Designing a nanobody against the peptidase C51 domain of PcsB

The starting design is a 120-residue nanobody modelled against the peptidase C51 domain of PcsB, a peptidoglycan hydrolase from Streptococcus pneumoniae.

Target: SAAAPVRAKVRPTYSTNASSYPIGECTWGVKTLAPWAGDYWGNGAQWATSAAAAGFRTGSTPQVGAIACWNDGGYGHVAVVTAVESTTRIQVSESNYAGNRTIGNHRGWFNPTTTSEGFVTYIY

Starting design: EVQLVESGGGLVKPGGSLRLSCAASGFTFSTSNMAWFRQAPGKEREFVSAIYYDGRINYADSVKGRFTISRDNAKNSLYLQMNSLRAEDTAVYYCAAKTRGSSGSYYDYWGQGTLVTVSS

Modelled complex:
């Protein structure tokens, strides 16, 4: 299709609960915060690829409400962006940060591009 | 028992170099993500560099171009070559490993640290 307004015809209807993800993991936390995320997008590191395959936009610019997806080659991490000052200064709400399995803003402002979680992509 | 043992720290003058080593045992090194963190007195622990098991490497902005991370899977060892050292690099340097199969922002195992002091 030409412009951004044309979407894939077969985007799935997703549940509004997080039961498809293990309680306390970052994927569970994000699905709770952002029910528009898919029920079966895999581990955190795969979410950007899964979302793109389902017709969502992905990119390198943070936006409030977007899902930050870090790919470390393994299981990765995901979080919901809650504030943006620049591409190198955001806040997120997340679970399974440093072993804390509750949902919250655990780190305040931080640089999402130079953290141990890997390489960040955003899902819009 | 998992062990991560750092070595190679010491006193060095500004502009100098040090090479840190981390000997790992008790887990499958070749399929683990490995990282260096550091903590200066009175500051929070900060990310320095990571080398992921898929071979990709990430550096904090403050060390990019001066530090080089590498790993030797045959020797179960992680390295950090630190060049052009500055006073602000003074810190205890920690080796960390992520080996567990779950999504999240954490490292499972941490070493005890090795002190690097950059001073005239």

Numbering runs sequentially along each chain, without an antibody scheme. All structures and outcomes here come from computational prediction, and none is measured.

The nanobody sits mainly on loops. In CDR1, its Asn33 hydrogen-bonds to target Asp72. In CDR2, Tyr52, Arg56 and Asn58 gather around target Phe119, while Tyr53 lies on target Gly73 and Gly74. Framework Phe47 covers target Thr114 to Ser116. In CDR3, Lys98 forms a salt bridge with target Asp72, and residues 103 to 107 reach target Tyr75, Asn96 and Ser116, among others. Each variant is made from the best design so far, called the template.

1. Swapping Tyr53 to Ser in CDR2 gives a better predicted binder, which becomes the template. The tyrosine rests on target Gly73 and Gly74 and hydrogen-bonds to the Gly73 backbone, whereas serine only grazes Gly73. Since contact is lost, the contacts do not explain the gain.

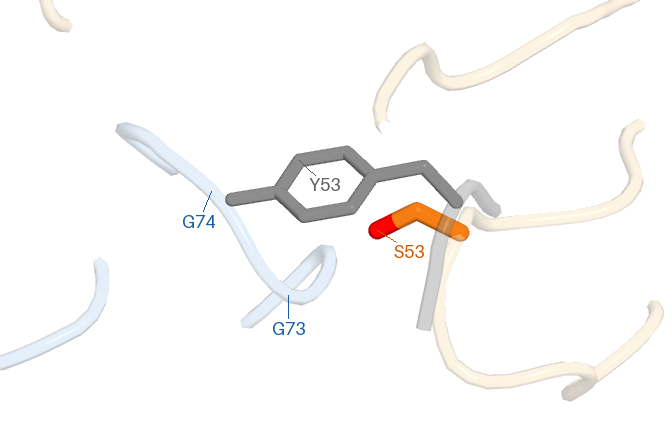
Binder Tyr53 to Ser beside target Gly73 and Gly74, with the old side chain gray, the new one orange and target residues blue. These views use one predicted model apiece and draw its polar contacts as dashes; the text goes by what most predictions agree on, which may be fewer bonds.

2. With Ser103 to Val in CDR3, the variant scores far below the template. Serine lies against target Tyr75 and hydrogen-bonds to the backbone of target Gly44 and Tyr75. With valine, the binder has no reliable placement. Losing the hydroxyl while adding a branch close to the backbone may disturb this loop.

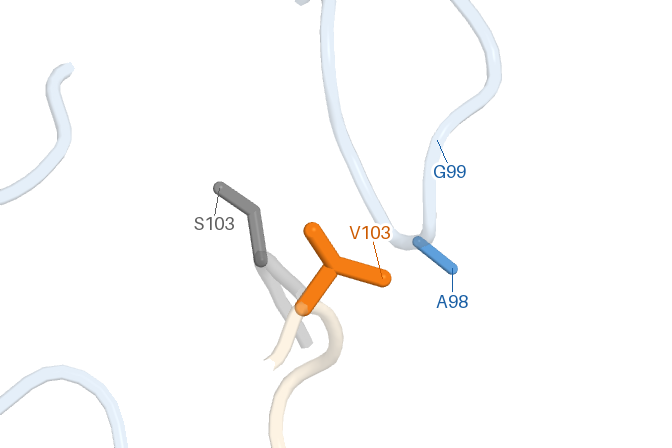
Binder Ser103 to Val, superposed, with target Ala98 and Gly99.

3. Ser103 to His and Tyr107 to Ser, both in CDR3, together improve predicted binding greatly and are carried forward. His103 gives up the serine's contacts and just brushes target Glu25. Ser107 has no steady partner, whereas the tyrosine lay on target Ser116 and bonded to its backbone. The binder shifts: its Asn33 trades a hydrogen bond to the backbone of target Asp72 for one to that of Ser116, and its Tyr52 settles against target Ser116 and bonds to the Thr115 backbone. The gain may come from this new seating, though this variant alone cannot credit either swap.

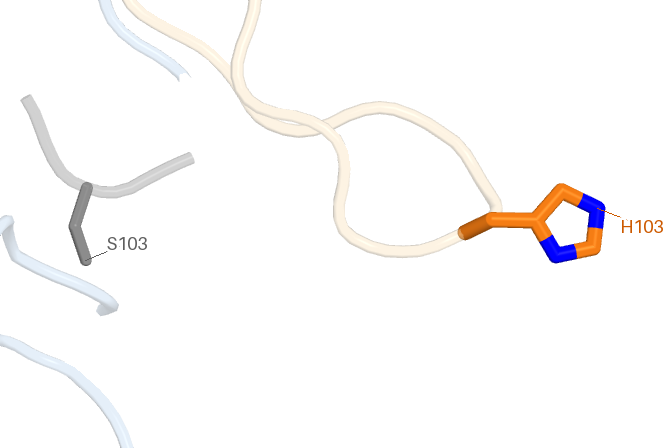
Binder Ser103 to His, superposed, with no target residue near enough to draw.

4. Tyr106 to Leu in CDR3 leaves predicted binding essentially unchanged, so the template stays. Leucine loses the tyrosine's hydrogen bond to target Asp72 and its contact with target Tyr75, but its backbone pairs with that of target Ala98 and Gly99. Some contacts elsewhere also go, and the gains and losses appear to cancel.

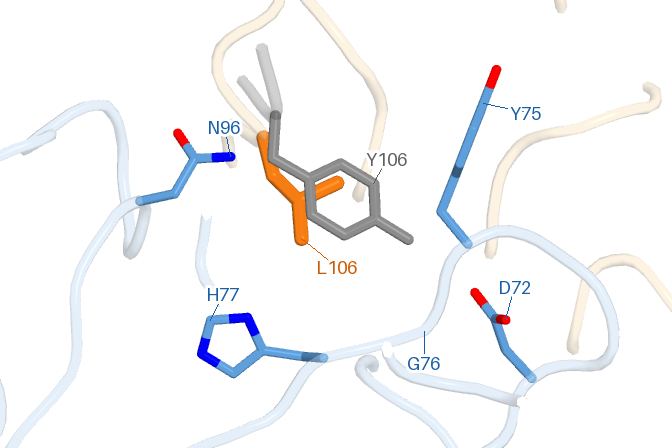
Binder Tyr106 to Leu among target Asp72, Tyr75, Gly76, His77 and Asn96.

5. Changing Asp54 to Tyr in CDR2 makes a much poorer predicted binder. Aspartate fits against target Asp72 and Gly73, with a backbone-to-backbone hydrogen bond to Asp72. The tyrosine variant cannot be placed with confidence, perhaps because so close an approach leaves no room for a ring.

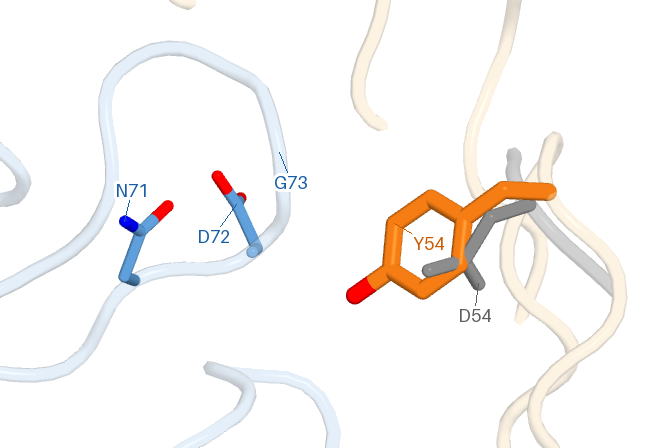
Binder Asp54 to Tyr, superposed, near target Asn71, Asp72 and Gly73.

6. Ser53 to Tyr, restoring the original CDR2 residue, slightly outperforms the template in silico and is kept. Serine's hydrogen bond to the backbone of target Asp72 gives way to a ring lying on target Gly73 and Gly74. Glycines leave their backbone exposed, which can suit a flat side chain. The preference here has reversed since the first variant, possibly because the binder now sits differently.

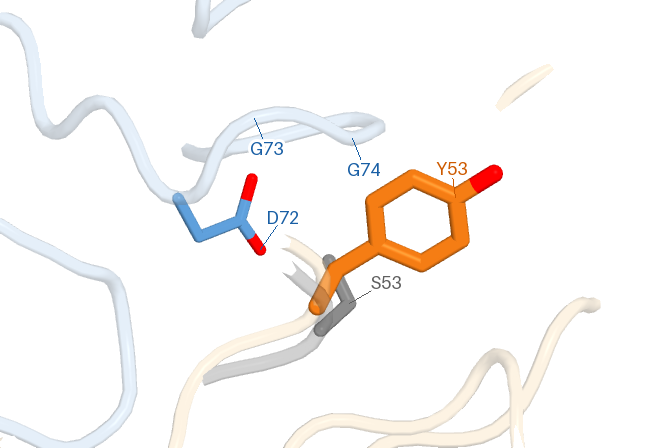
Binder Ser53 to Tyr beside target Asp72, Gly73 and Gly74.

7. Arg56 to Asn in CDR2 sharply reduces predicted binding. Arginine lies along target Phe119 and hydrogen-bonds to the backbone of target Asn71. Asparagine is probably too short to do both, and no dependable binding mode emerges.

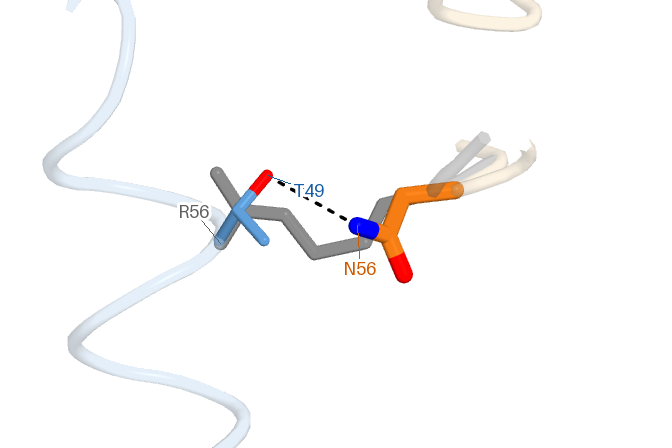
Binder Arg56 to Asn, superposed, with target Thr49.

8. The variant with Gly101 to Trp in CDR3 underperforms by a wide margin in silico. Tryptophan presses on target Tyr75, which glycine hardly reaches, but the binder moves and its Asn33 loses the bond to the backbone of target Ser116. The added local contact seems to come at the expense of the wider fit.

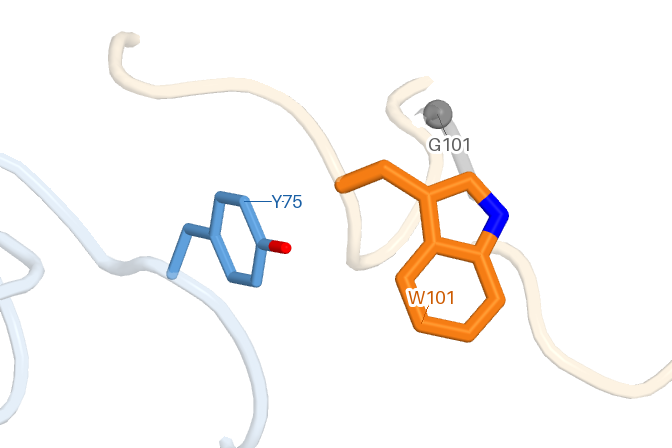
Binder Gly101 to Trp, superposed, beside target Tyr75.

9. Tyr53 to Ser in CDR2 with His103 to Ser in CDR3 scores about level with the template, and neither swap is kept. Ser53 exchanges ring packing for a bond to the backbone of target Asp72, and binder position 103 stays marginal with either residue. This variant differs from the first only by Tyr107 to Ser, which suggests that this swap supplies most of the large gain in variant 3.

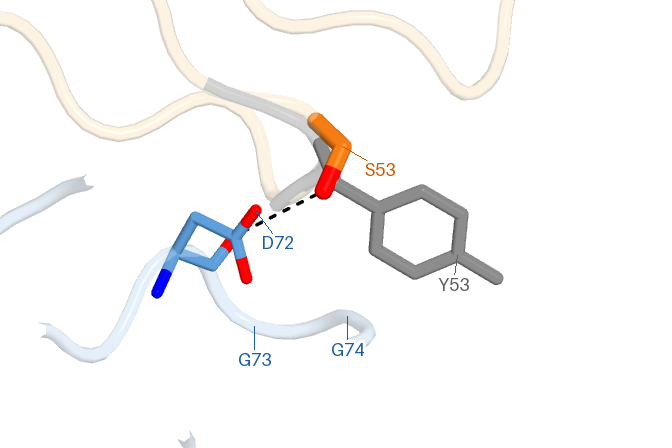
Binder Tyr53 to Ser near target Asp72, Gly73 and Gly74.

10. With Lys98 to Tyr in CDR3, the nanobody is expected to be a far weaker binder. In the template, lysine lies against target Ser116 and Glu117, and its salt bridge is now with Glu117. Neutral tyrosine cannot replace that charge pairing, which may be why the variant's placement is uncertain.

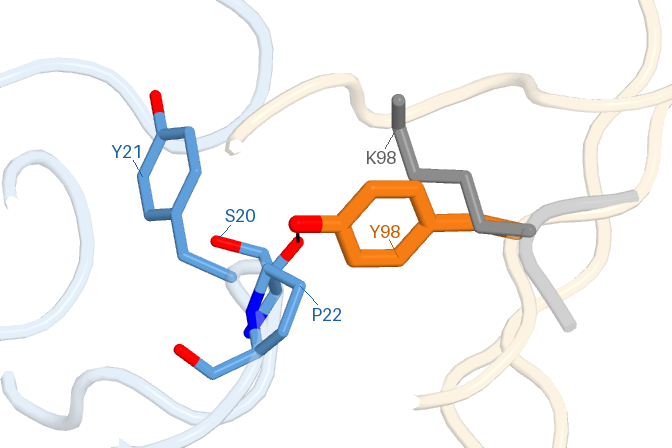
Binder Lys98 to Tyr, superposed, with target Ser20, Tyr21 and Pro22.

11. Tyr106 to Met in CDR3 scores above the template and replaces it. The tyrosine's contacts with target Asp72 and Tyr75 go, and methionine's backbone bonds to target Asn96, Ala98 and Gly99. Leucine makes those bonds too without benefit, but methionine also packs against target Asn96. Nearby, binder Arg100 gains a salt bridge to target Glu25, and binder Gly104 bonds to target Asn96 and Arg101. A flexible, unbranched side chain may let the whole loop settle better.

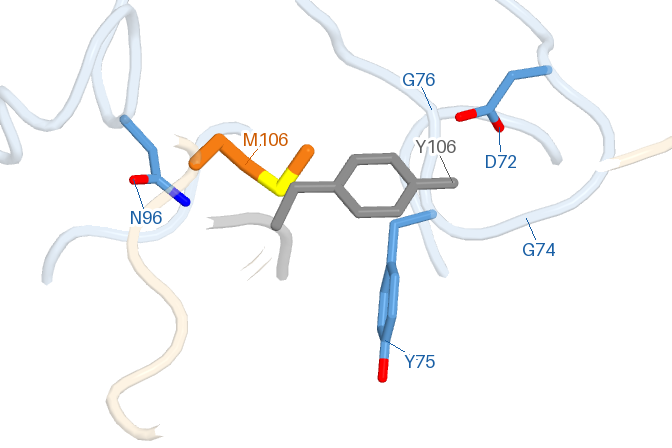
Binder Tyr106 to Met among target Asp72, Gly74, Tyr75, Gly76 and Asn96.

12. Arg100 to Phe in CDR3 yields a far poorer predicted binder. Arginine pairs with target Glu25 and leans on target Tyr75. Phenylalanine could offer packing but no charge, and its variant has no trustworthy pose, suggesting that the salt bridge matters.

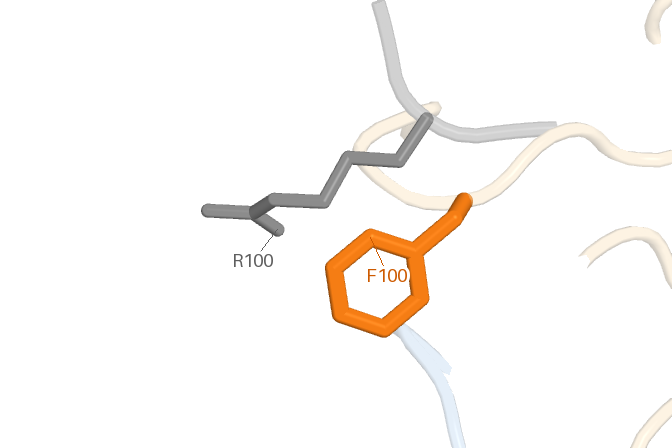
Binder Arg100 to Phe, superposed, with no target residue within drawing range.

13. Arg56 to Lys in CDR2 with His103 to Asp in CDR3 scores far below the template. The modelled complex is unreliable. Lysine keeps the charge but lacks arginine's flat guanidinium group, which may matter beside target Asn71 and Phe119. Binder His103 only skims target Arg101, yet a new negative charge there could also contribute, so the effects cannot be separated.

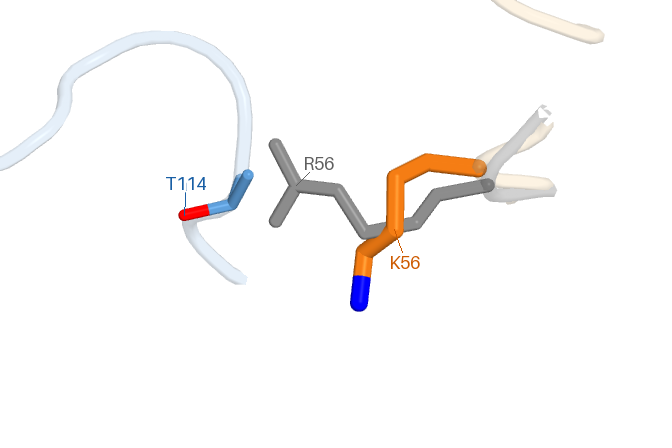
Binder Arg56 to Lys, superposed, with target Thr114.

14. After the swap of Arg56 to Tyr in CDR2, predicted binding is greatly reduced. A ring might in principle stack on target Phe119, but no convincing pose is found. As with asparagine, the likely loss is arginine's ability to pack there while bonding to the backbone of target Asn71.

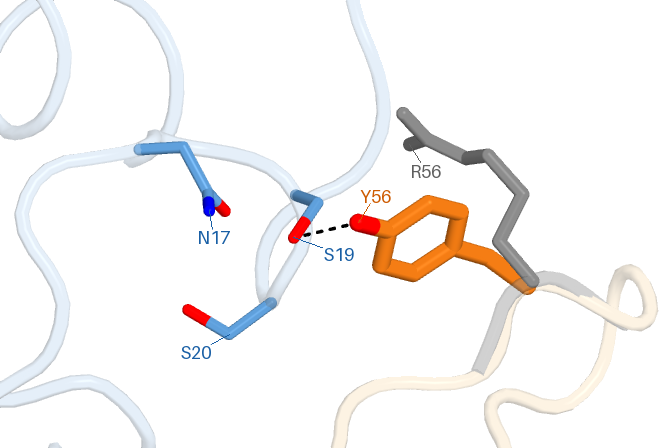
Binder Arg56 to Tyr, superposed, with target Asn17, Ser19 and Ser20.

15. Tyr52 to Gln in CDR2 underperforms heavily in silico. Tyrosine nestles among target Asp72, Ser116, Gly118 and Phe119 and hydrogen-bonds to the backbone of target Thr115. With glutamine, the binder's position is unresolved. Hydrogen-bonding ability alone apparently cannot replace a ring that bridges two target loops.

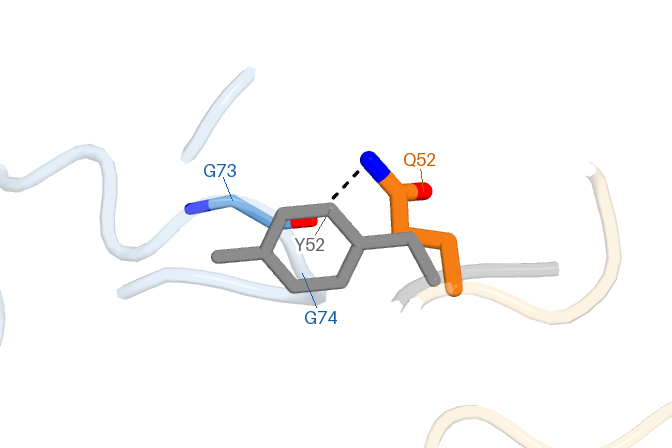
Binder Tyr52 to Gln, superposed, with target Gly73 and Gly74.

The best design overall is variant 11, a far better predicted binder than the start, with a confidently modelled interface. It carries Ser103 to His, Tyr106 to Met and Tyr107 to Ser, with position 53 back at tyrosine.

Final design: EVQLVESGGGLVKPGGSLRLSCAASGFTFSTSNMAWFRQAPGKEREFVSAIYYDGRINYADSVKGRFTISRDNAKNSLYLQMNSLRAEDTAVYYCAAKTRGSHGSMSDYWGQGTLVTVSS

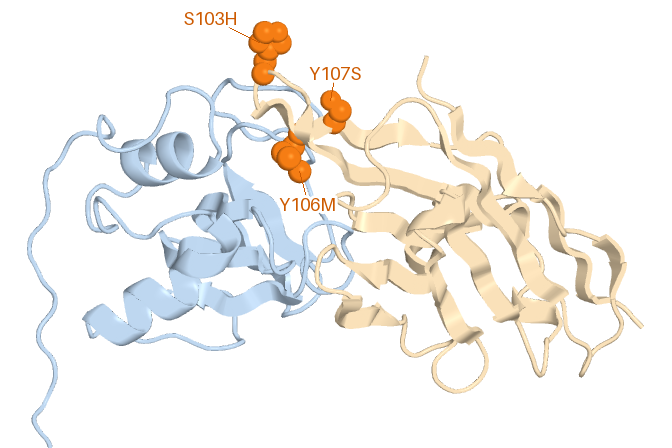
The final complex, with the target pale blue, the binder pale orange and side chains that differ from the start as orange spheres.

For this target, the predictions favor a binder that spans the Asp72 loop and the stretch from Thr113 to Phe119. In CDR2, that means an aromatic ring at 52, arginine at 56 and a compact residue such as aspartate at 54, while 53 accepts serine or tyrosine. Binder Asn33, Phe47 and Asn58 support this patch, though they are untested.

In CDR3, the predictions favor positive side chains at 98 and 100, facing target Glu117 and Glu25 respectively, along with flexible methionine at 106 against target Asn96 and a small residue at 107. Binder position 103 tolerates histidine or serine. They disfavor valine there, bulky rings at 54 or 101, glutamine in place of Tyr52, and uncharged replacements for Arg56, Lys98 or Arg100.